Changing a nanobody against a bacterial Aha1-like domain

The site poses a problem of mixed chemistry. Methionines and aromatic rings offer greasy surface, but they lie among acidic side chains and exposed loop backbone, so a binder has to cover the former without leaving the latter short of polar partners. The target is a bacterial Activator of Hsp90 ATPase homologue 1/2-like C-terminal domain-containing protein, and the binder is a 126-residue nanobody.

Target sequence: MPTQHFDILIQAPRERVWTTMLQSPTYEQWTSAFCEGSQFEGSWKAGDAIRFLDPGGNGMVSEIAEHRPAEFVSIRHLGFIENGREDTTSDAVRAWAPCFENYTFTDEGGGTRLRIDLDAFGGYEDMMARLWPPALDKLKRLCEGTN

Starting nanobody: QVQLVESGGGLVQAGGSLRLSCAVSGRSVSKFTMGWFRQAPGKEREFVAGISRSIGLPYVADSAKGRFTISRDNAKNSVYLQMDSLKPEDTALYYCAASESQFVFFIILEGRYKYWGQGTQVTVSS

Co-folded model of the target and the binder:
Amino acid sequence: MPTQHFDILIQAPRERVWTTMLQSPTYEQWTSAFCEGSQFEGSWKAGDAIRFLDPGGNGMVSEIAEHRPAEFVSIRHLGFIENGREDTTSDAVRAWAPCFENYTFTDEGGGTRLRIDLDAFGGYEDMMARLWPPALDKLKRLCEGTN
Amino acid sequence: QVQLVESGGGLVQAGGSLRLSCAVSGRSVSKFTMGWFRQAPGKEREFVAGISRSIGLPYVADSAKGRFTISRDNAKNSVYLQMDSLKPEDTALYYCAASESQFVFFIILEGRYKYWGQGTQVTVSS
């Protein structure tokens, strides 16, 4: 099963990159590359449910498979949310679910190498390849204090 | 009342070009993810191209990549599909559709579009 990979070197300690990436309000800022007003509801702790939402209540229903602070987080995406209603069973969901989105944070030259590993799911690979690099650039700017 | 009206279809020879227009009334086009779908005779309706509401990301189906371009003009409240290098296989009724969702994964999903136009016929002769 092919996996997409993205990475970026951020000139900040892992703990700063972790916090900036996963907490409000900076979460909404860097994820605006995917959708203006994107948010999360729930918890990043292992075993917890988490929902990723646009302002209209559409998005992803997920759970956290692993959580190692400032080192690693693994998100297991289970389905879509449409107008607040979870969909884990439709043909549109069965085409890709479940899939993993993993973030790895390692020290590199006084900064952080952030790696994104995303399970490829049919029909969306090109979209992800176009959206992740600008999103990571926004995260970098936030972490380095240029915003 | 939101309405979508397609225009610009017609008969064209293979290798030719057409530009389809979708005029939106009732609300700003900027409030919608906009999509183009097509249905050839005897086939199911399929996604052709879309442009996301939030970031304006254009996305084109594999069958049309490199040949078709989608664009949005907020001032004219319209969406366009530029179709170049047309093939007989592109013959179909082309529909404009609109969705209030900003979620990018819904852009290719026909069932997530709330408003639909009547369609405009494109016929590509060999």
């Amino acid at each position: 099963m092919p996996t997409q990979h993205f990475d970026i070197l951020i000139q900040a300690p892992r703990e700063r990159v972790w916090t900036t990436m996963l907490q409000s309000p900076t979460y909404e800022q860097w994820t605006s590359a995917f959708c203006e007003g994107s948010q999360f509801e729930g918890s990043w702790k292992a075993g917890d449910a988490i929902r990723f939402l646009d302002p209209g209540g559409n998005g992803m229903v997920s759970e956290i498979a692993e959580h190692r602070p400032a080192e690693f987080v693994s998100i297991r995406h289970l389905g879509f949310i449409e107008n607040g209603r979870e969909d884990t069973t439709s043909d549109a969901v069965r085409a890709w679910a479940p899939c993993f989105e993993n973030y790895t944070f390692t020290d590199e030259g006084g900064g952080t190498r952030l790696r994104i590993d995303l399970d490829a799911f049919g029909g969306y690979e090109d979209m992800m390849a176009r959206l992740w690099p600008p999103a990571l650039d926004k995260l970098k700017r936030l972490c380095e204090g240029t915003n | 009342q939101v309405q979508l009206v397609e225009s610009g279809g017609g008969l064209v020879q293979a290798g030719g070009s057409l530009r389809l227009s979708c005029a939106v009334s009732g609300r700003s086009v900027s409030k919608f993810t906009m999509g183009w779908f097509r249905q050839a005779p005897g086939k199911e309706r399929e996604f052709v191209a879309g442009i996301s509401r939030s970031i304006g990301l254009p996305y084109v189906a594999d069958s049309a990549k490199g040949r078709f371009t989608i664009s949005r003009d907020n001032a004219k409240n319209s969406v366009y599909l530029q179709m170049d290098s047309l093939k007989p296989e592109d013959t179909a009724l082309y529909y404009c559709a609109a969705s209030e969702s900003q979620f990018v994964f819904f852009i290719i999903l026909e069932g997530r579009y709330k408003y639909w136009g009547q369609g405009t016929q494109v016929t590509v002769s060999s």

All structures and outcomes here are predictions from computation, and none has been measured. Residues are numbered sequentially along each chain, without an antibody numbering scheme. Every change is in the binder, and each mutant is built on and compared with the working design, the best one so far.

Mutant 1. The change is p.Phe103Leu, in CDR3. Phe103 rests against target Asn58, Gly59, Met60 and Phe80, and its backbone hydrogen-bonds to target Asp54. The change seems to hurt predicted binding badly and is dropped. No reliable pose emerges, so the leucine's contacts are unknown. Leucine is still hydrophobic, which suggests that this patch needs the breadth and flatness of a ring.

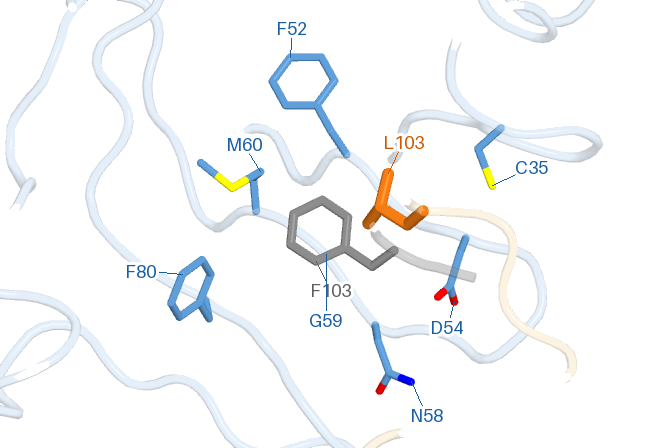
The p.Phe103Leu site with target Asp54, Asn58, Gly59, Met60 and Phe80, showing the old side chain in gray, the new one in orange and target residues in blue. In every panel, a dashed line is a polar contact in that particular model; only those that persist from model to model count as bonds in the text.

Mutant 2. This combines p.Pro58Leu and p.Tyr59Arg in CDR2 with p.Ser101Ala and p.Phe105Tyr in CDR3. The Pro58 backbone hydrogen-bonds to target Arg130, Tyr59 to the backbone of target Gly123, and Ser101 to target Asn58. Tyr59 also touches target Met127, while Phe105 sits among target Met60, Phe80, Phe121, Tyr124 and Met128. Predicted recognition is far poorer in this variant, and it is discarded. The complex cannot be modelled with confidence. Lost hydrogen bonds or a looser CDR2 could be responsible, but no single change can be blamed.

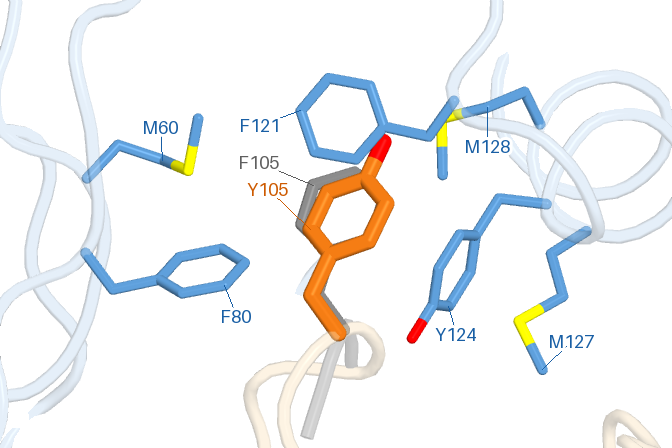
Close-up of p.Phe105Tyr with target Met60, Phe80, Phe121, Tyr124 and Met128.

Mutant 3. The changes are p.Tyr59Gly, p.Phe103His, p.Leu109Ile and p.Arg112His. Tyr59 and Phe103 hold the contacts described above, Leu109 touches target Ala92, and Arg112 forms salt bridges with target Glu82 and Asp87. Carrying these, the binder is predicted to bind far worse than the working design, which stays. There is no trustworthy pose. Glycine removes a side chain, and histidine is both more polar than phenylalanine and mostly uncharged, so packing and salt bridges may suffer together.

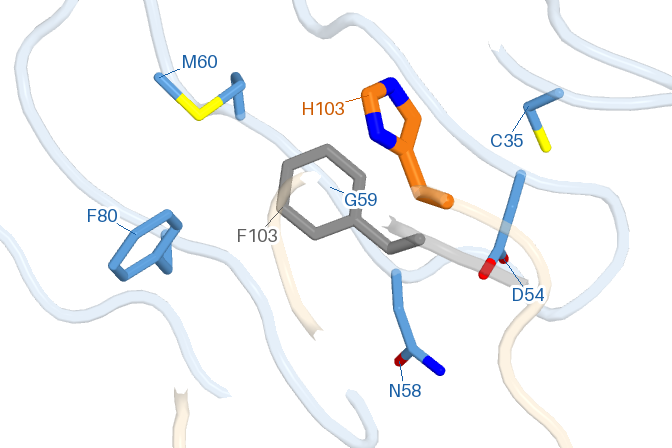
Close-up of p.Phe103His with target Asp54, Asn58, Gly59, Met60 and Phe80.

Mutant 4. Here p.Ser54Thr joins p.Phe103Tyr, p.Phe105Leu and p.Phe106Met. Ser54 hydrogen-bonds to the backbone of target Glu36. All three phenylalanines meet target Phe80, with Phe106 also lying against target Asn58 and Glu82. The set seems to do heavy damage to predicted binding and is not kept. Its placement on the target is uncertain. Each swap looks conservative, but together they probably reshape the aromatic cluster too much.

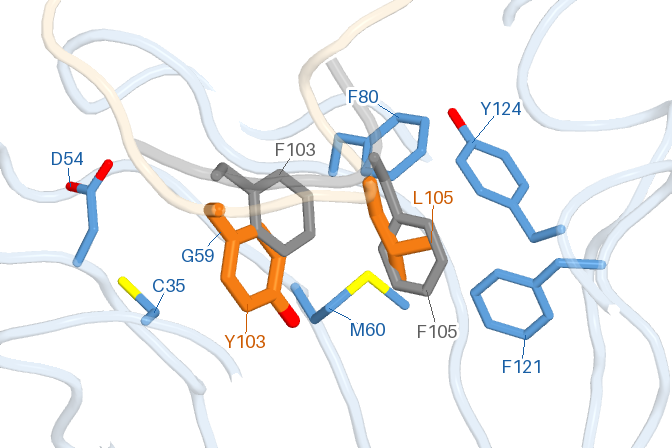
Close-up of p.Phe105Leu and p.Phe103Tyr with target Asp54, Gly59, Met60, Phe80, Phe121 and Tyr124.

Mutant 5. The changes are p.Phe105Val, p.Phe106Leu, p.Ile108Leu and p.Leu109Val, all in CDR3. The two rings flank target Phe80, Ile108 leans on target Tyr124, and Leu109 reaches target Ala92. Modelled recognition is much poorer, and the starting sequence remains the working design. No dependable pose is found. Every replacement is hydrophobic, so greasiness alone appears insufficient, and the lost volume may matter.

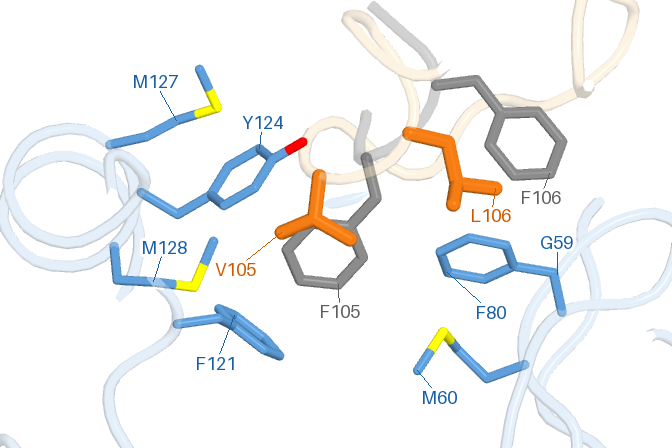
Close-up of p.Phe105Val and p.Phe106Leu with target Met60, Phe80, Phe121, Tyr124 and Met128.

Mutant 6. The change is p.Leu57Phe, in CDR2, where leucine lies against Arg130 and Leu131 of a target helix. Carrying it, the binder is predicted to bind far better, and this becomes the working design. Phe57 keeps those contacts and adds target Met127, while binder Ile55 now meets target Phe34. The larger ring probably covers more of the helix face, where methionine, leucine and the aliphatic stem of arginine all suit an aromatic partner.

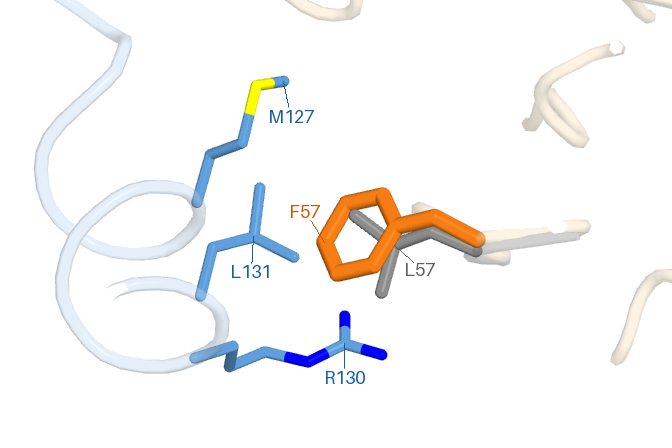
Close-up of p.Leu57Phe with target Met127, Arg130 and Leu131.

Mutant 7. The change is p.Arg53Ser, at a CDR2 residue with no lasting target contact. It seems to do essentially nothing to predicted binding, and Arg53 is retained. Serine does not engage the target either, although binder Gln102 picks up target Pro55. The position appears to lie outside the interface.

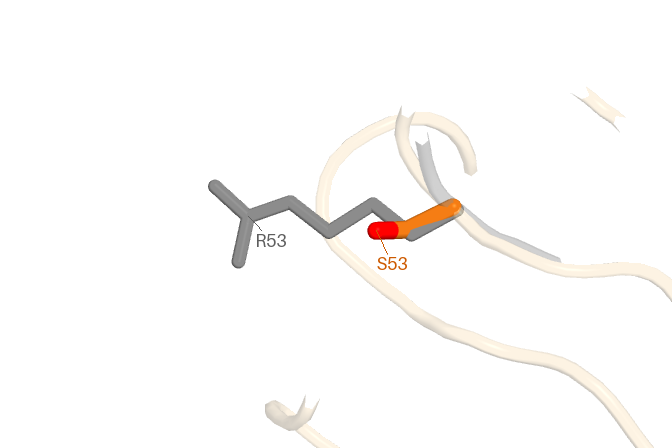
Close-up of p.Arg53Ser, with no target residue near enough to draw.

Mutant 8. This combines p.Phe105Tyr, p.Ile107Leu, p.Gly111Asn and p.Arg112Lys. Phe105 occupies its hydrophobic pocket and now also touches target Met127. Ile107 and Gly111 have no steady partners, and Arg112 pairs with target Glu82 and Asp87. Predicted recognition is better in this variant, and all four changes carry forward. Tyr105 keeps the pocket and a backbone hydrogen bond to target Tyr124, but gives up Met127, which Leu107 now touches. Lys112 keeps only the Glu82 salt bridge, and Asn111 stays clear of the target. Binder Ile108 gains target Gly123, while Leu109 leaves target Ala92. The new Leu107 packing may help, though its share is not isolated. Tyrosine can evidently fit at 105, so it is unlikely to explain mutant 2 alone.

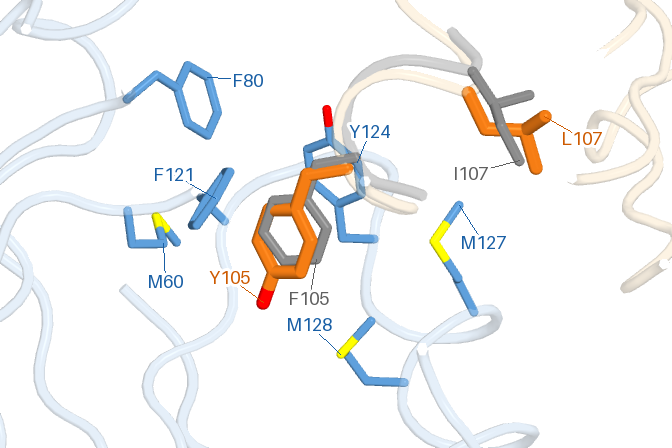
Close-up of p.Phe105Tyr and p.Ile107Leu with target Met60, Phe80, Phe121, Tyr124, Met127 and Met128.

Mutant 9. The changes are p.Ser54Thr, p.Ser101Arg, p.Tyr105Asn and p.Phe106Asn. Ser54 engages target Glu36, Ser101 only grazes target Asp54 and Asn58, and the two rings lie around target Phe80. Carrying these, the binder is expected to bind far worse, and they are dropped. The model settles on no convincing pose. Small polar amides probably cannot replace rings on this hydrophobic surface, though the other changes may contribute.

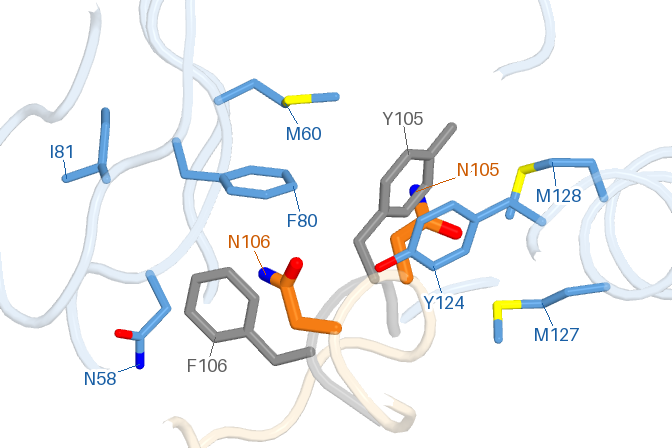
Superimposed designs at p.Tyr105Asn and p.Phe106Asn, with target Asn58, Met60, Phe80, Tyr124 and Met128.

Mutant 10. The changes are p.Ser52Leu, p.Val104Pro, p.Ile108Met and p.Asn111Asp. Val104 touches target Met127 and Leu131, Ile108 touches target Gly123 and Tyr124, and Ser52 and Asn111 have no steady partners. The set seems to help predicted binding and becomes the working design. Pro104 keeps Leu131 and exchanges Met127 for target Phe34. Met108 retains its packing and adds a backbone hydrogen bond to Tyr124. Leu52 makes no lasting contact, and Asp111 merely brushes target Glu82. Proline may stiffen CDR3 in a useful shape, and flexible methionine may let the backbone settle closer, but the gain belongs to the group.

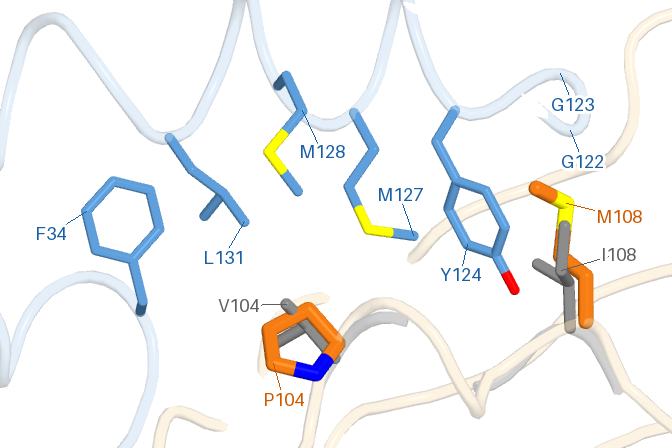
Close-up of p.Val104Pro and p.Ile108Met with target Phe34, Gly123, Tyr124, Met127 and Leu131.

Mutant 11. The change is p.Tyr59His. In the working design, Tyr59 lies against target Asp126 and Met127. Predicted recognition is intact, but with no clear gain the tyrosine stays. His59 makes the same contacts, and binder Leu52 now reaches Met127. A smaller flat ring seems sufficient here, without the tyrosine hydroxyl.

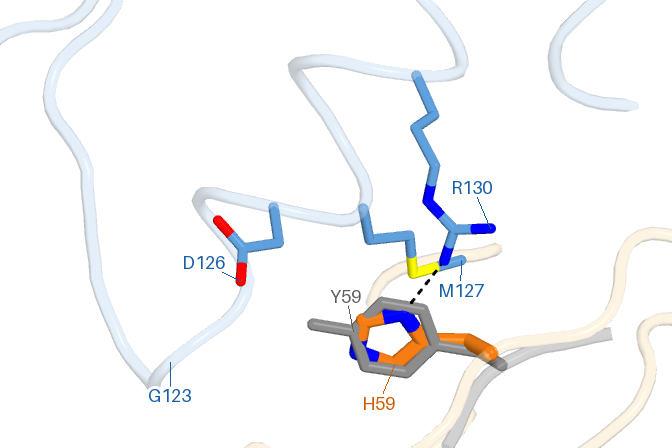
Close-up of p.Tyr59His with target Gly123, Asp126, Met127 and Arg130.

Mutant 12. This combines p.Pro58Val, p.Phe103Thr, p.Tyr105Ser and p.Leu107Ile. Pro58 bonds through its backbone to target Arg130, Phe103 and Tyr105 share target Met60 and Phe80, and Leu107 touches target Met127. Carrying these, the binder is predicted to bind far worse, and the mutant is set aside. It adopts a different pose, in which Thr103 and Ile107 have no steady contacts. Ser105 only skims target Gly123, and Val58 only skims target Phe34, Met127 and Leu131. Removing both rings plausibly takes away what fixes the binder's orientation.

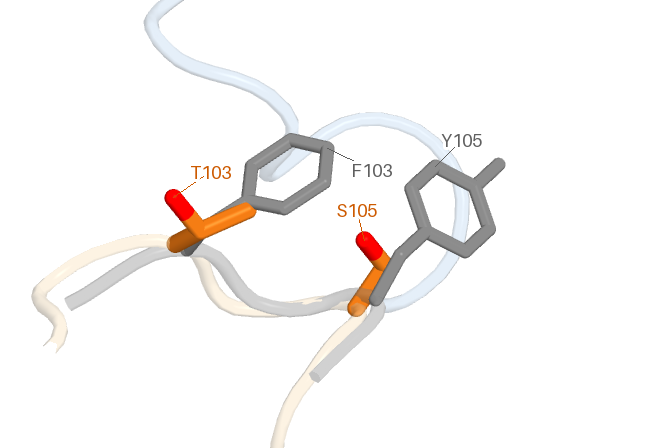
Superimposed designs at p.Tyr105Ser and p.Phe103Thr, with no target residue drawn.

Mutant 13. The change is p.Tyr59Ile, again replacing the ring beside target Asp126 and Met127. It seems to hurt predicted binding and is dropped. Ile59 keeps Met127 but loses Asp126. Binder Phe57 also loses Met127, and binder Ile55 shifts from target Phe34 to Leu131. Given that histidine is tolerated, the likely preference is for a flat, partly polar ring, with branched isoleucine unsettling the neighbouring CDR2 packing.

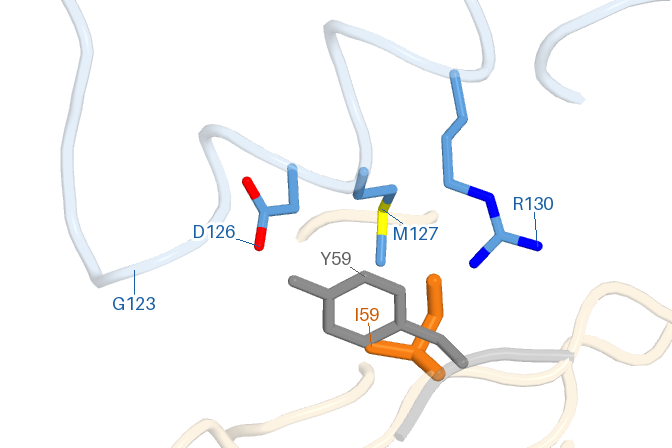
Close-up of p.Tyr59Ile with target Gly123, Asp126, Met127 and Arg130.

Mutant 14. The change is p.Tyr105Thr, at the ring enclosed by target Met60, Phe80, Phe121, Tyr124 and Met128. Predicted recognition is poorer, and Tyr105 is retained. Threonine keeps Phe121, Tyr124 and the backbone hydrogen bond, but no longer reaches Met60, Phe80 or Met128. Binder Phe103 loses Phe80, and Lys112 loses its packing against target Glu82. New contacts, including a hydrogen bond from binder Tyr59 to the target Gly123 backbone, do not compensate. This lone change suggests that the pocket needs filling even when the backbone bond survives.

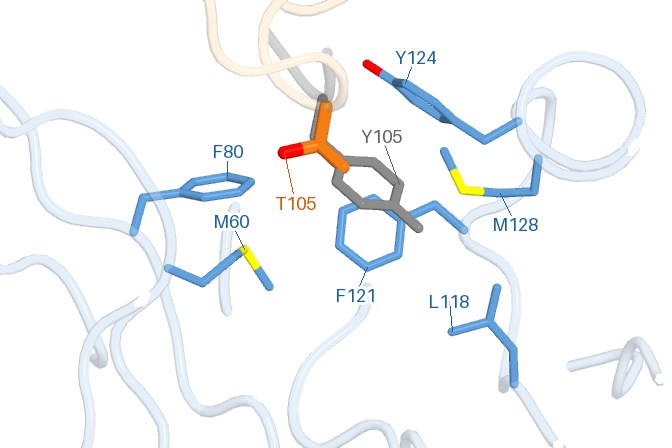
Close-up of p.Tyr105Thr with target Met60, Phe80, Leu118, Phe121, Tyr124 and Met128.

Mutant 15. The changes are p.Tyr59Ala, p.Phe103Met, p.Tyr105Glu and p.Leu109His. Tyr59 lies on target Asp126 and Met127, while Phe103, Tyr105 and now Leu109 all touch target Phe80. Carrying these, the binder is expected to bind far worse, and none is kept. Ala59 hardly reaches Met127. Met103 stays by target Asp54, Asn58 and Gly59 but loses Met60, Phe80 and its backbone hydrogen bond. Glu105 retains target Met60, Phe121 and the Tyr124 backbone bond but loses Phe80 and Met128, while His109 touches Phe80 and Tyr124. Thinner packing and a carboxylate in a hydrophobic pocket are both plausible costs.

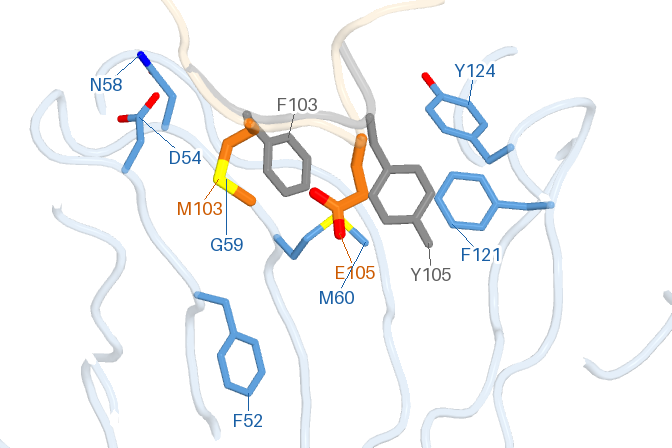
Close-up of p.Phe103Met and p.Tyr105Glu with target Asp54, Asn58, Gly59, Met60, Phe121 and Tyr124.

Mutant 16. This combines p.Phe57Trp, p.Ser101Thr, p.Phe103His and p.Tyr105Arg. Phe57 covers target Met127, Arg130 and Leu131, Ser101 hydrogen-bonds to target Asp54, and Phe103 and Tyr105 sit against target Met60 and Phe80. The set seems to hurt predicted binding severely and is discarded. No credible pose is available. A charge at 105 and the loss of Phe103 are likely liabilities, so tryptophan at 57 cannot be judged separately.

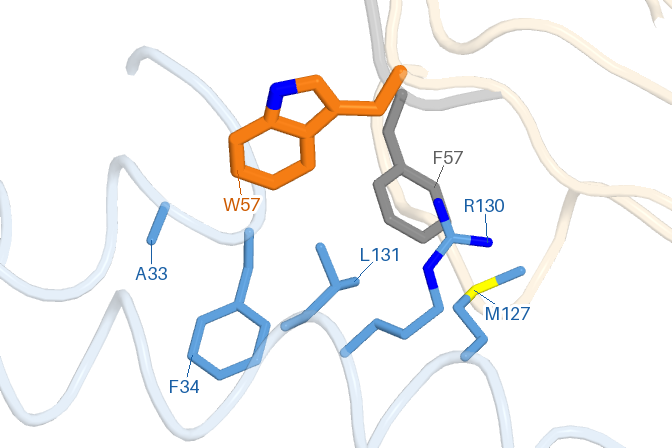
Superimposed designs at p.Phe57Trp, with target Ala33, Phe34, Met127, Arg130 and Leu131.

The best design is mutant 10, which has a confidently modelled interface and is predicted to bind far better than the start. It carries p.Ser52Leu, p.Leu57Phe, p.Val104Pro, p.Phe105Tyr, p.Ile107Leu, p.Ile108Met, p.Gly111Asp and p.Arg112Lys.

Final nanobody: QVQLVESGGGLVQAGGSLRLSCAVSGRSVSKFTMGWFRQAPGKEREFVAGILRSIGFPYVADSAKGRFTISRDNAKNSVYLQMDSLKPEDTALYYCAASESQFPYFLMLEDKYKYWGQGTQVTVSS

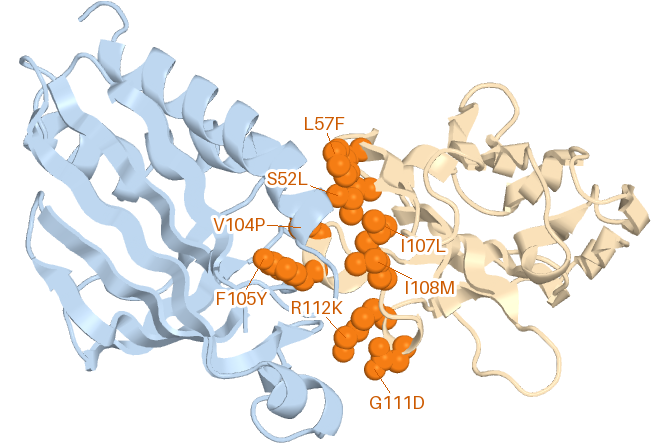
The whole final complex, with the target pale blue, the binder pale orange and side chains that differ from the start as orange spheres.

For this target, the predictions favor aromatic side chains on two neighbouring surfaces. In CDR3, they favor phenylalanine at 103 over target Gly59, Met60 and Phe80, and tyrosine or phenylalanine at 105 in the pocket lined by target Met60, Phe80, Phe121, Tyr124 and Met128. Phe106 is prudent to keep, though it is never changed alone. In CDR2, they favor phenylalanine at 57 against target Met127, Arg130 and Leu131, the clearest single gain, and tyrosine or histidine at 59.

Binder Pro104, Leu107 and Met108 extend the packing, with support only from grouped changes. The favored design also keeps hydrogen bonds to target Glu36, Asp54, Tyr124 and Arg130, and salt bridges from binder Lys65 to target Asp126 and from binder Lys112 to target Glu82. The predictions argue against trading Phe103 for an aliphatic residue, placing small or charged residues at 105, putting isoleucine at 59, or replacing several interface rings at once.